User: The most distinctive residue at this site is the histidine of the Arg-His-Gly motif, the catalytic signature of histidine phosphatases. The target is a phosphohistidine phosphatase from Pseudidiomarina, and the binder is a 64-residue miniprotein.

Target sequence: MILYIMRHGDAEPAQALSADAIRPLSDDGEEEVLRSTEWLATELKAADAGGLDLLICSPYVRARQTAAIIESKISVERQLQNNDVTPDGDPAVFADWLFTQLPQQGDPIKRVAVVSHMPFVSYLVAELDPASQPMLFQTAGIAELTLDCDKGRGRFQRMAGTEPDWK

Starting binder: QFDLNSPLDREIYELFPRGYEIRKEMREKGFSKEERKEAFEELKEFIKKLLEENGEEERLYSLF

The predicted pose of the binder on its target:
């Protein structure tokens, strides 16, 4: 199984009386998510994959908007919201759910993406891969992991950047 | 976005691994979900104070 861990794109500041959970993507955030999504689409095509089997996102608006941009460019068989992938989420709870509760009836699940926040995305990499330390995610950054579902662990492969110019 | 050439950003970046170690230890010692959430809020408050000391308090929202 391949897991893509993505931080949402850049988001607008909270407005008066608004909760953090409803902050939307900025214009720059939408643009950087489009670039990261194009990277992911290219990787899936190079692997002769039809798309994502599962897309999971935080219920926060900025994560849902990031997921919507992914769906506009990449075929997604199923999508879910998950309340455990919020900024304060417990990566061990999500990892356990991923390995024990993820449905596998019919077609096997091969490619999963999760759209979440700092610090959760950083902590999830460290939770899954014993050889990894928590790492920095830029907004719209994507970490690719290979998962061993029988052993309940993963291996970090690479982090995709979101810079418009590869300086 | 983080700039690791910034001393402030490097200091913030290094707080996240420490926060993970604390939350992992709390889980192993049987602290509740609510108690671990409080540790997250303390991390945010620490980062907020650090940003305020450097005149960047508006930046807190962009880190989460």
């Amino acid at each position: 199984m391949i897991l893509y861990i993505m931080r949402h794109g850049d988001a607008e500041p909270a407005q008066a009386l608004s909760a953090d959970a409803i902050r939307p993507l900025s214009d720059d955030g939408e643009e950087e998510v489009l670039r990261s999504t194009e990277w992911l689409a290219t990787e899936l095509k190079a692997a002769d994959a039809g798309g994502l089997d599962l897309l999971i996102c935080s219920p926060y608006v900025r994560a849902r908007q990031t997921a919507a941009i992914i769906e506009s460019k990449i075929s997604v068989e199923r999508q879910l919201q998950n309340n455990d992938v919020t900024p304060d989420g417990d990566p061990a709870v999500f990892a356990d759910w991923l390995f024990t509760q993820l449905p596998q009836q019919g077609d096997p699940i091969k490619r999963v993406a999760v759209v979440s926040h700092m610090p959760f995305v950083s902590y999830l990499v460290a939770e899954l891969d014993p050889a990894s330390q928590p790492m920095l995610f830029q907004t719209a950054g994507i970490a690719e992991l290979t998962l061993d579902c029988d052993k309940g662990r993963g291996r970090f492969q690479r982090m995709a950047g979101t810079e418009p110019d590869w300086k | 976005q983080f700039d690791l050439n910034s001393p402030l950003d490097r200091e913030i970046y290094e707080l996240f691994p420490r926060g993970y170690e604390i939350r992992k230890e709390m889980r192993e010692k049987g602290f509740s979900k609510e108690e671990r959430k409080e540790a997250f809020e303390e991390l945010k408050e620490f980062i907020k104070k650090l940003l305020e000391e450097n005149g960047e308090e508006e930046r807190l929202y962009s880190l989460f």

How do they meet?

Model: That histidine is target H8, which hydrogen-bonds to the backbone of the binder's last residue, F64. The binder's three helices and N-terminal loop also meet surrounding parts of the target. All structures and mutation effects here come from computer prediction, with nothing measured.

User: Does the G19H variant, in binder helix 1, show enhanced affinity over the starting design?

Model: Yes, predicted affinity is enhanced. Glycine only grazes target Y123, whereas histidine packs against it and forms a hydrogen bond. A polar ring plausibly suits this tyrosine by meeting both its aromatic and its hydroxyl character. Binder F16 also gains packing on Y123, and binder Y13 bonds to the target's P134 backbone, though binder Y20 loses its backbone bond to Y123. This variant becomes the current lead.

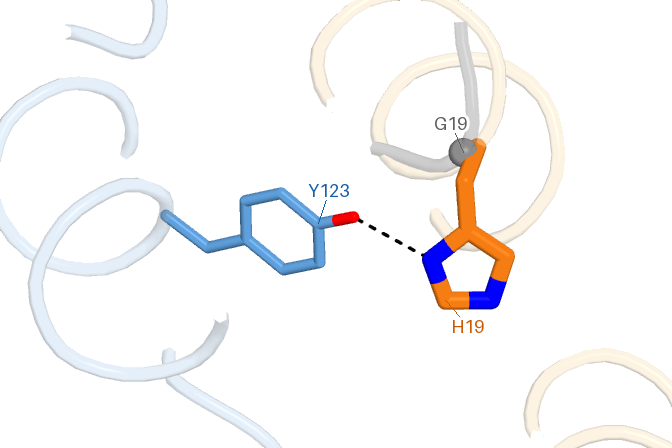
G19H beside target Y123, with the old side chain gray, the new one orange and target residues blue. Dashes in these pictures mark polar contacts in a single prediction; only those that persist from model to model count as bonds in the text.

User: Tighter or looser binding after Q1N, at the binder's N-terminus?

Model: Neither, really, in the prediction. Glutamine lies against target Q138 and hydrogen-bonds to T139. The shorter asparagine keeps those contacts and adds packing and a backbone bond at T139. Either amide seems adequate at this polar edge, and Q1 stays.

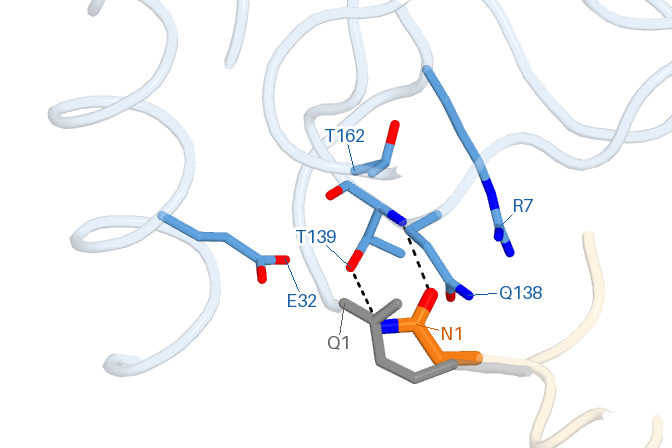
Q1N with target R7, E32, Q138, T139 and T162.

User: Weaker or stronger: the binder with F2Q+F16Y?

Model: Weaker, as modelled. In the N-terminal loop, glutamine still touches target L136 but loses the backbone bond F2 makes to target Q138. In helix 1, tyrosine keeps the contacts of F16 with target M118, P119 and Y123, and adds L136. A poorer anchor at position 2 or an unwelcome hydroxyl in a greasy patch could be responsible. Both mutations are dropped.

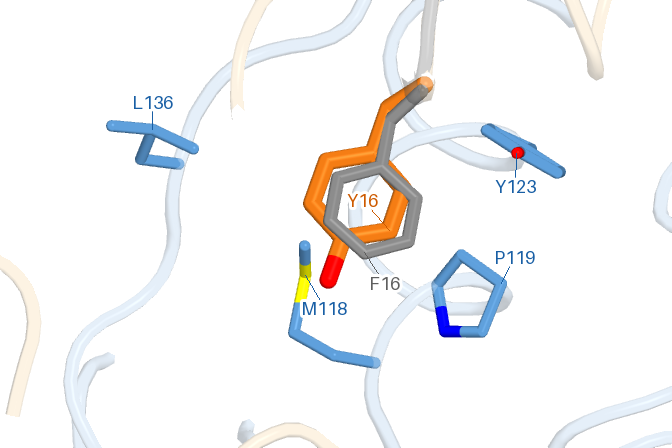
F16Y with target M118, P119, Y123 and L136.

User: Briefly: F64H, at the binder's C-terminus, and binding?

Model: It is predicted to impair binding greatly. Phenylalanine rests on target P119 while its backbone bonds to target H8 and R62. Histidine keeps those bonds and adds others to target H117 and the M118 backbone, but loses the P119 packing. Extra hydrogen bonds apparently cannot replace a nonpolar ring against the proline. F64 stays.

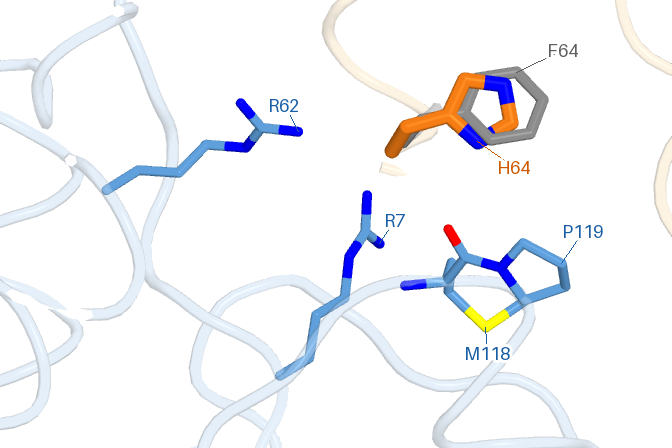
F64H with target R7, R62, M118 and P119.

User: Does the Y13V+F64Q variant show enhanced affinity over the current lead?

Model: No, predicted affinity is diminished. In helix 1, Y13 covers target M135 and L136 and bonds to the P134 backbone, while the small valine only brushes L136. Glutamine at 64 makes backbone bonds with target R7, H8 and M118 but lets go of R62 and P119. Both mutations give up aromatic packing, so either could be costly, and neither is kept.

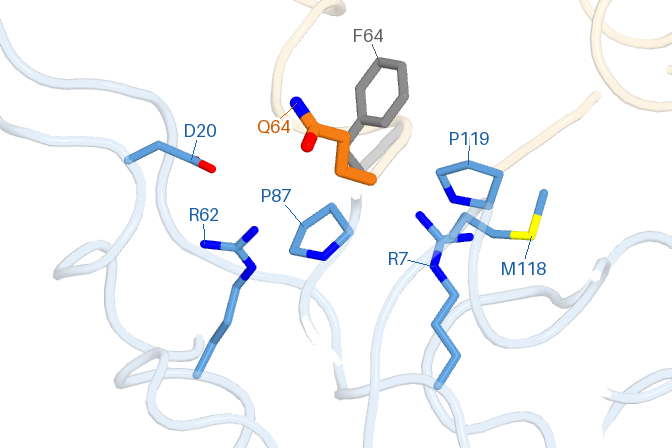
F64Q with target R7, D20, R62, P87, M118 and P119.

User: Tighter or looser binding after P17N+Y61D?

Model: Tighter, by prediction. In helix 1, asparagine makes less contact with target P134 than proline does. In helix 3, Y61 lies against target E12, P13 and R23; aspartate gives that up, keeps the backbone bond to R23 and gains a bond to the target's A14 backbone. Elsewhere, binder F16 loses its packing on target Y123, and binder Y20 its bond to target E127.

A carboxylate may suit this arginine-rich region, and removing a proline may relax helix 1, but the effects cannot be separated. The pair joins G19H in the current lead.

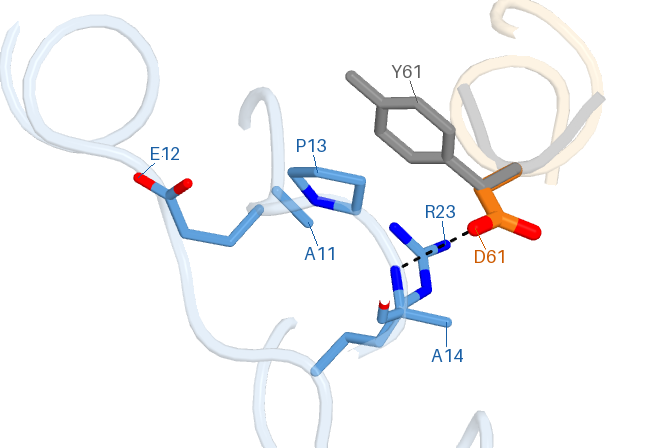
Y61D with target A11, E12, P13, A14 and R23.

User: Weaker or stronger: the binder with N17I?

Model: Neither, as computed. Isoleucine restores packing on target P134, which asparagine hardly reaches. Binder Y13 and Y20 already cover that proline, which may be why more contact adds little. N17 stays.

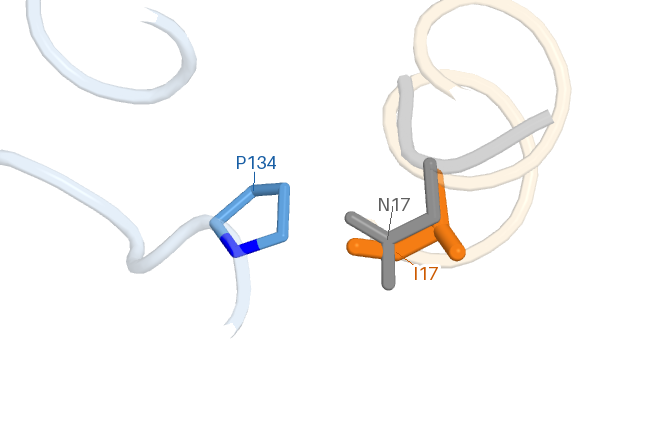
N17I beside target P134.

User: Briefly: R27P+L63H and binding?

Model: The pair is predicted to impair it severely. In helix 1, R27 lies against target A92 and forms a salt bridge with target E127; proline does neither and may also distort the helix. In helix 3, position 63 only skims target R7 and M118 as either leucine or histidine. The contacts point toward R27P, though L63H is not cleared. Both are discarded.

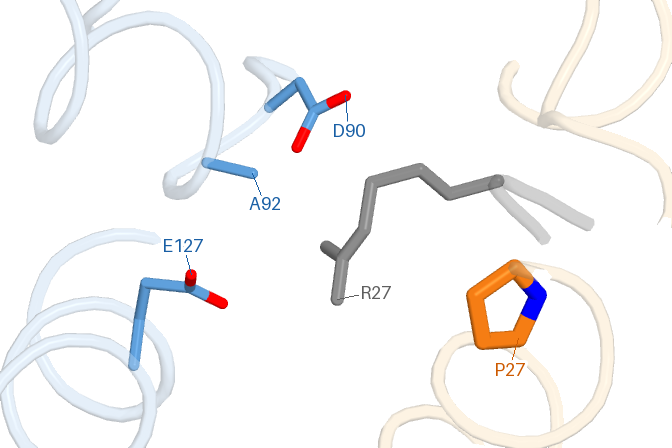
R27P with target D90, A92 and E127.

User: Does Q1N show enhanced affinity when made in the current lead?

Model: No, predicted affinity is comparable. Asparagine again preserves the contacts with target Q138 and T139 and adds a bond to the T139 backbone. That extra bond brings no clear benefit in either background, so Q1 remains.

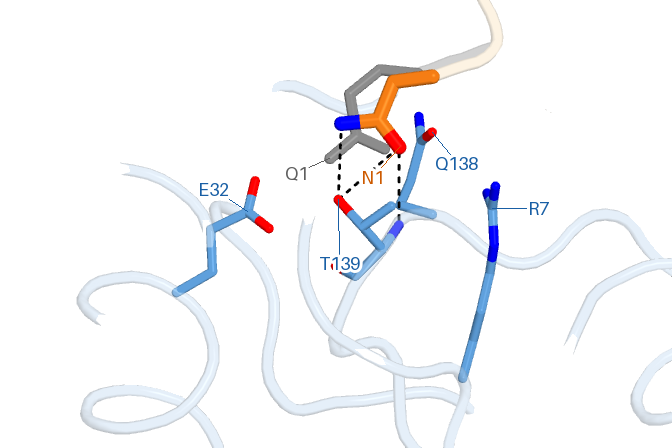
Q1N with target R7, E32, Q138 and T139.

User: Tighter or looser binding after N17I+M26L, both in helix 1?

Model: Neither, really, as modelled. Isoleucine again settles on target P134, while position 26 has no lasting target contact as methionine or leucine. Binder R23 gains contact with target Y123, and binder R36 with target D88 and D90, without a clear payoff. The current lead stands.

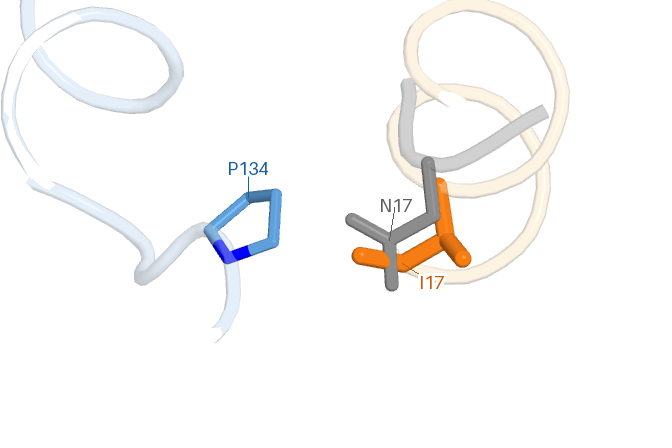
N17I beside target P134.

User: Weaker or stronger: the binder with P7E+E41K?

Model: Neither, the prediction says. Position 7 in helix 1 and position 41 in helix 2 make no stable contact with the target before or after, so the new charges presumably have nothing there to engage. Neither is adopted.

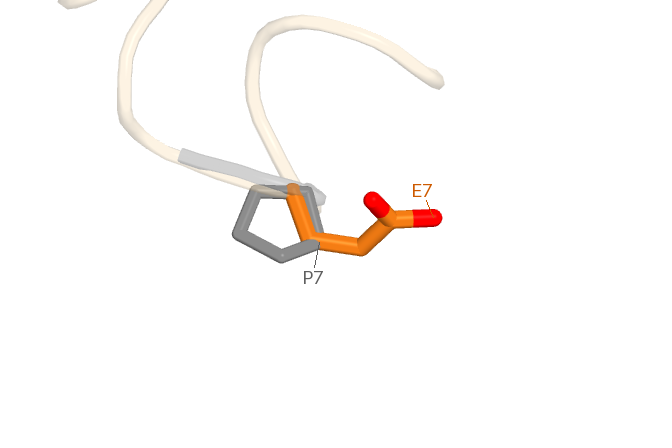
P7E, with no target residue close enough to draw.

User: Briefly: K33E, in helix 2, and binding?

Model: No effect is predicted. Neither lysine nor glutamate holds on to the target, which probably explains why even a charge reversal is tolerated. K33 stays.

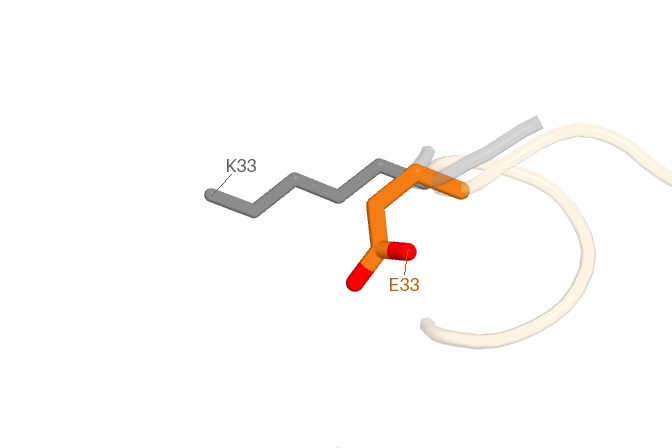
K33E, with no target residue near enough to show.

User: Does the Y20G+F64Y variant show enhanced affinity over the current lead?

Model: No, computed affinity is diminished. In helix 1, Y20 spreads over target Y123, A126 and P134, whereas glycine offers only a backbone bond to Y123 and tends to loosen helices. Tyrosine at 64 keeps the P119 packing, with its backbone trading target R23 for H117. Losing the ring at 20 looks the likelier cause, but the added hydroxyl at 64 could contribute. Neither is kept.

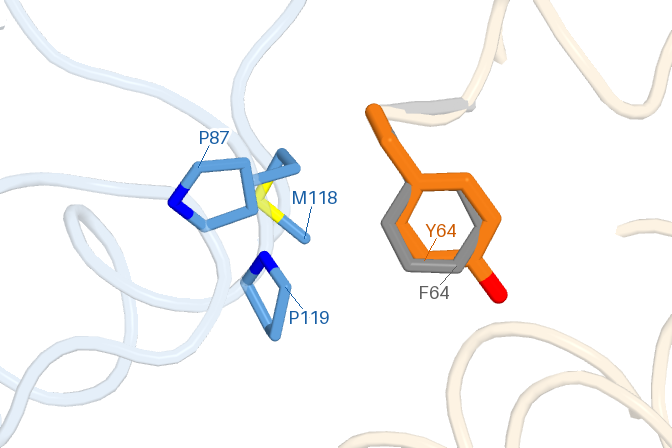
F64Y with target P87, M118 and P119.

User: Tighter or looser binding after F16D+R36Q?

Model: Looser, by prediction. Aspartate keeps the backbone bond to target Y123 but loses the packing of F16 on M118 and P119, putting a charge beside nonpolar surface. In helix 2, position 36 has only marginal contact with target D90 either way. That suggests F16D matters more, without isolating it. The current lead is unchanged.

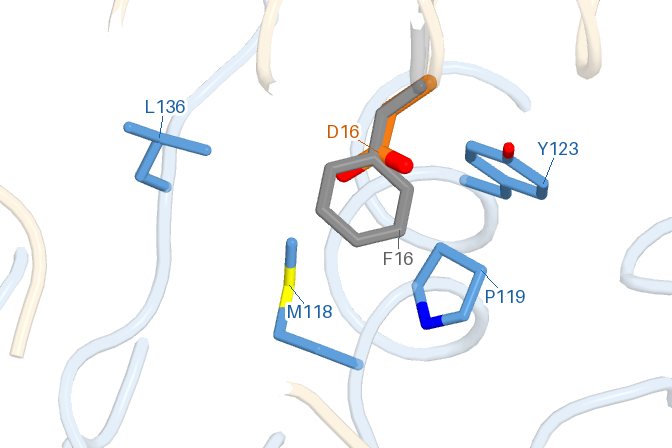
F16D with target M118, P119, Y123 and L136.

User: Weaker or stronger: the binder with E57P?

Model: Neither, as modelled. This helix 3 position has no persistent target contact with either residue. Proline is perhaps tolerated because it sits early in the helix, where it disrupts least. E57 stays.

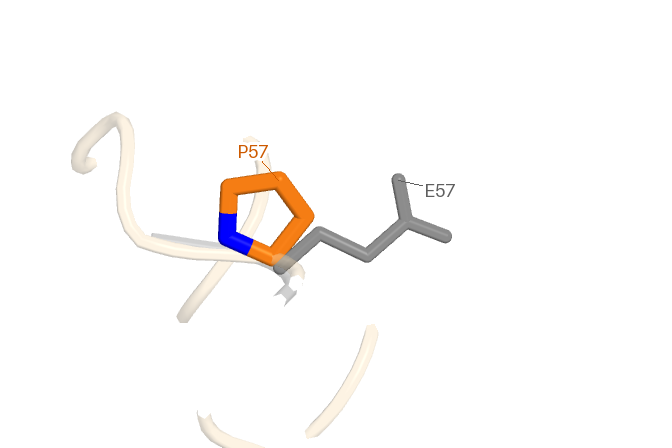
E57P, with no target residue within drawing range.

User: Briefly: F40D+F64L and binding?

Model: The pair is expected to impair it. In helix 2, F40 packs against target P87, D88 and P119, while aspartate just grazes the like-charged D88. Leucine at 64 loses P119 and the backbone bonds to target H8 and R62, keeping the one to R23. Both rings leave P119 together, so the blame cannot be divided. Both mutations are dropped.

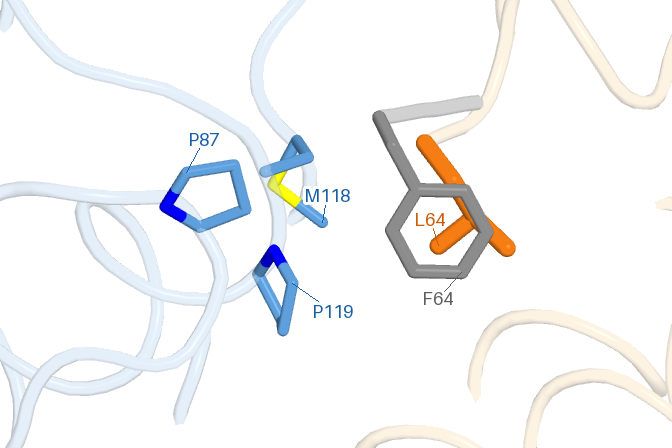
F64L with target P87, M118 and P119.

User: Does the R27S+F64D variant show enhanced affinity over the current lead?

Model: No, predicted affinity is diminished. Serine loses the hold of R27 on target A92 and E127. Aspartate at 64 gains salt bridges with target R23 and R62 and touches P87, but leaves P119 and comes near the like-charged target D20. Binder D61 also loses its bond to target A14. The new salt bridges seem unable to offset the combined losses, and neither mutation is kept.

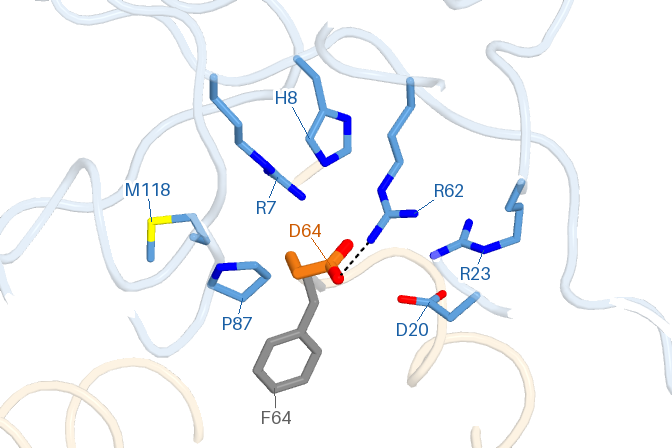
F64D with target R7, H8, D20, R23, R62, P87 and M118.

User: Tighter or looser binding after F40R?

Model: Much looser, as predicted. Arginine still lies against target P87 and D88 and adds a salt bridge to D88, but it loses P119, and binder F64 loses its backbone bond to target R62. The position appears to need a nonpolar ring more than a matching charge. F40 stays.

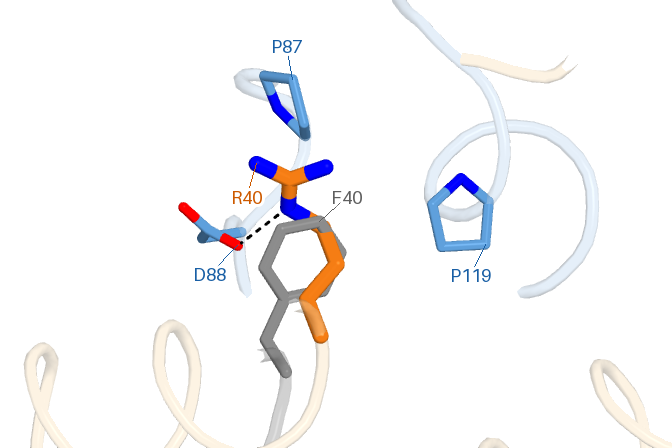
F40R with target P87, D88 and P119.

User: Which design comes out best overall?

Model: The one carrying P17N+G19H+Y61D. It is predicted to bind far better than the starting design, with a confidently modelled interface.

Final binder: QFDLNSPLDREIYELFNRHYEIRKEMREKGFSKEERKEAFEELKEFIKKLLEENGEEERLDSLF

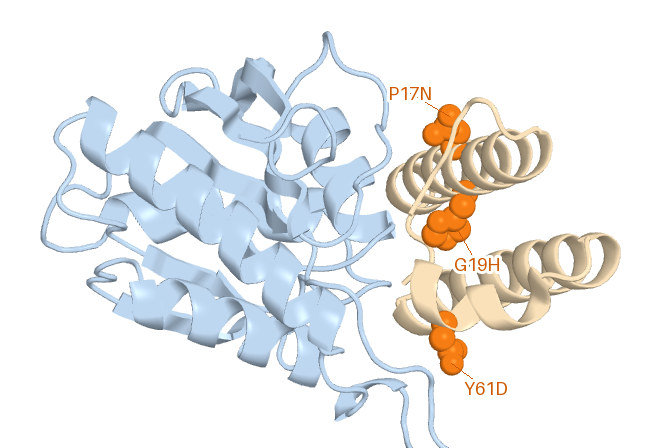
The final complex, with the target pale blue, the binder pale orange and side chains that differ from the start as orange spheres.

User: What does this target want from a binder?

Model: The predictions favor nonpolar rings around target P119, supplied by binder F16, F40 and F64, with the backbone of F64 bonding to target H8, R23 and R62. The evidence is clearest for F40 and F64, each of which is mutated alone. They also favor histidine at binder position 19, against target Y123.

Paired mutations give less certain support for binder F2 and Y13 along target P134 to L136, binder Y20 across target Y123, A126 and P134, and binder R27 reaching target E127. Aspartate at 61, bonded to the target's A14 backbone, is favored together with asparagine at 17. Binder positions 1, 7, 26, 33, 41 and 57 tolerate the substitutions tried, and 17 also accepts isoleucine.

The predictions argue against shrinking the contacting aromatics, removing the arginine at 27, or trading packing on target P119 for polar contacts, even when the trade adds hydrogen bonds or a salt bridge.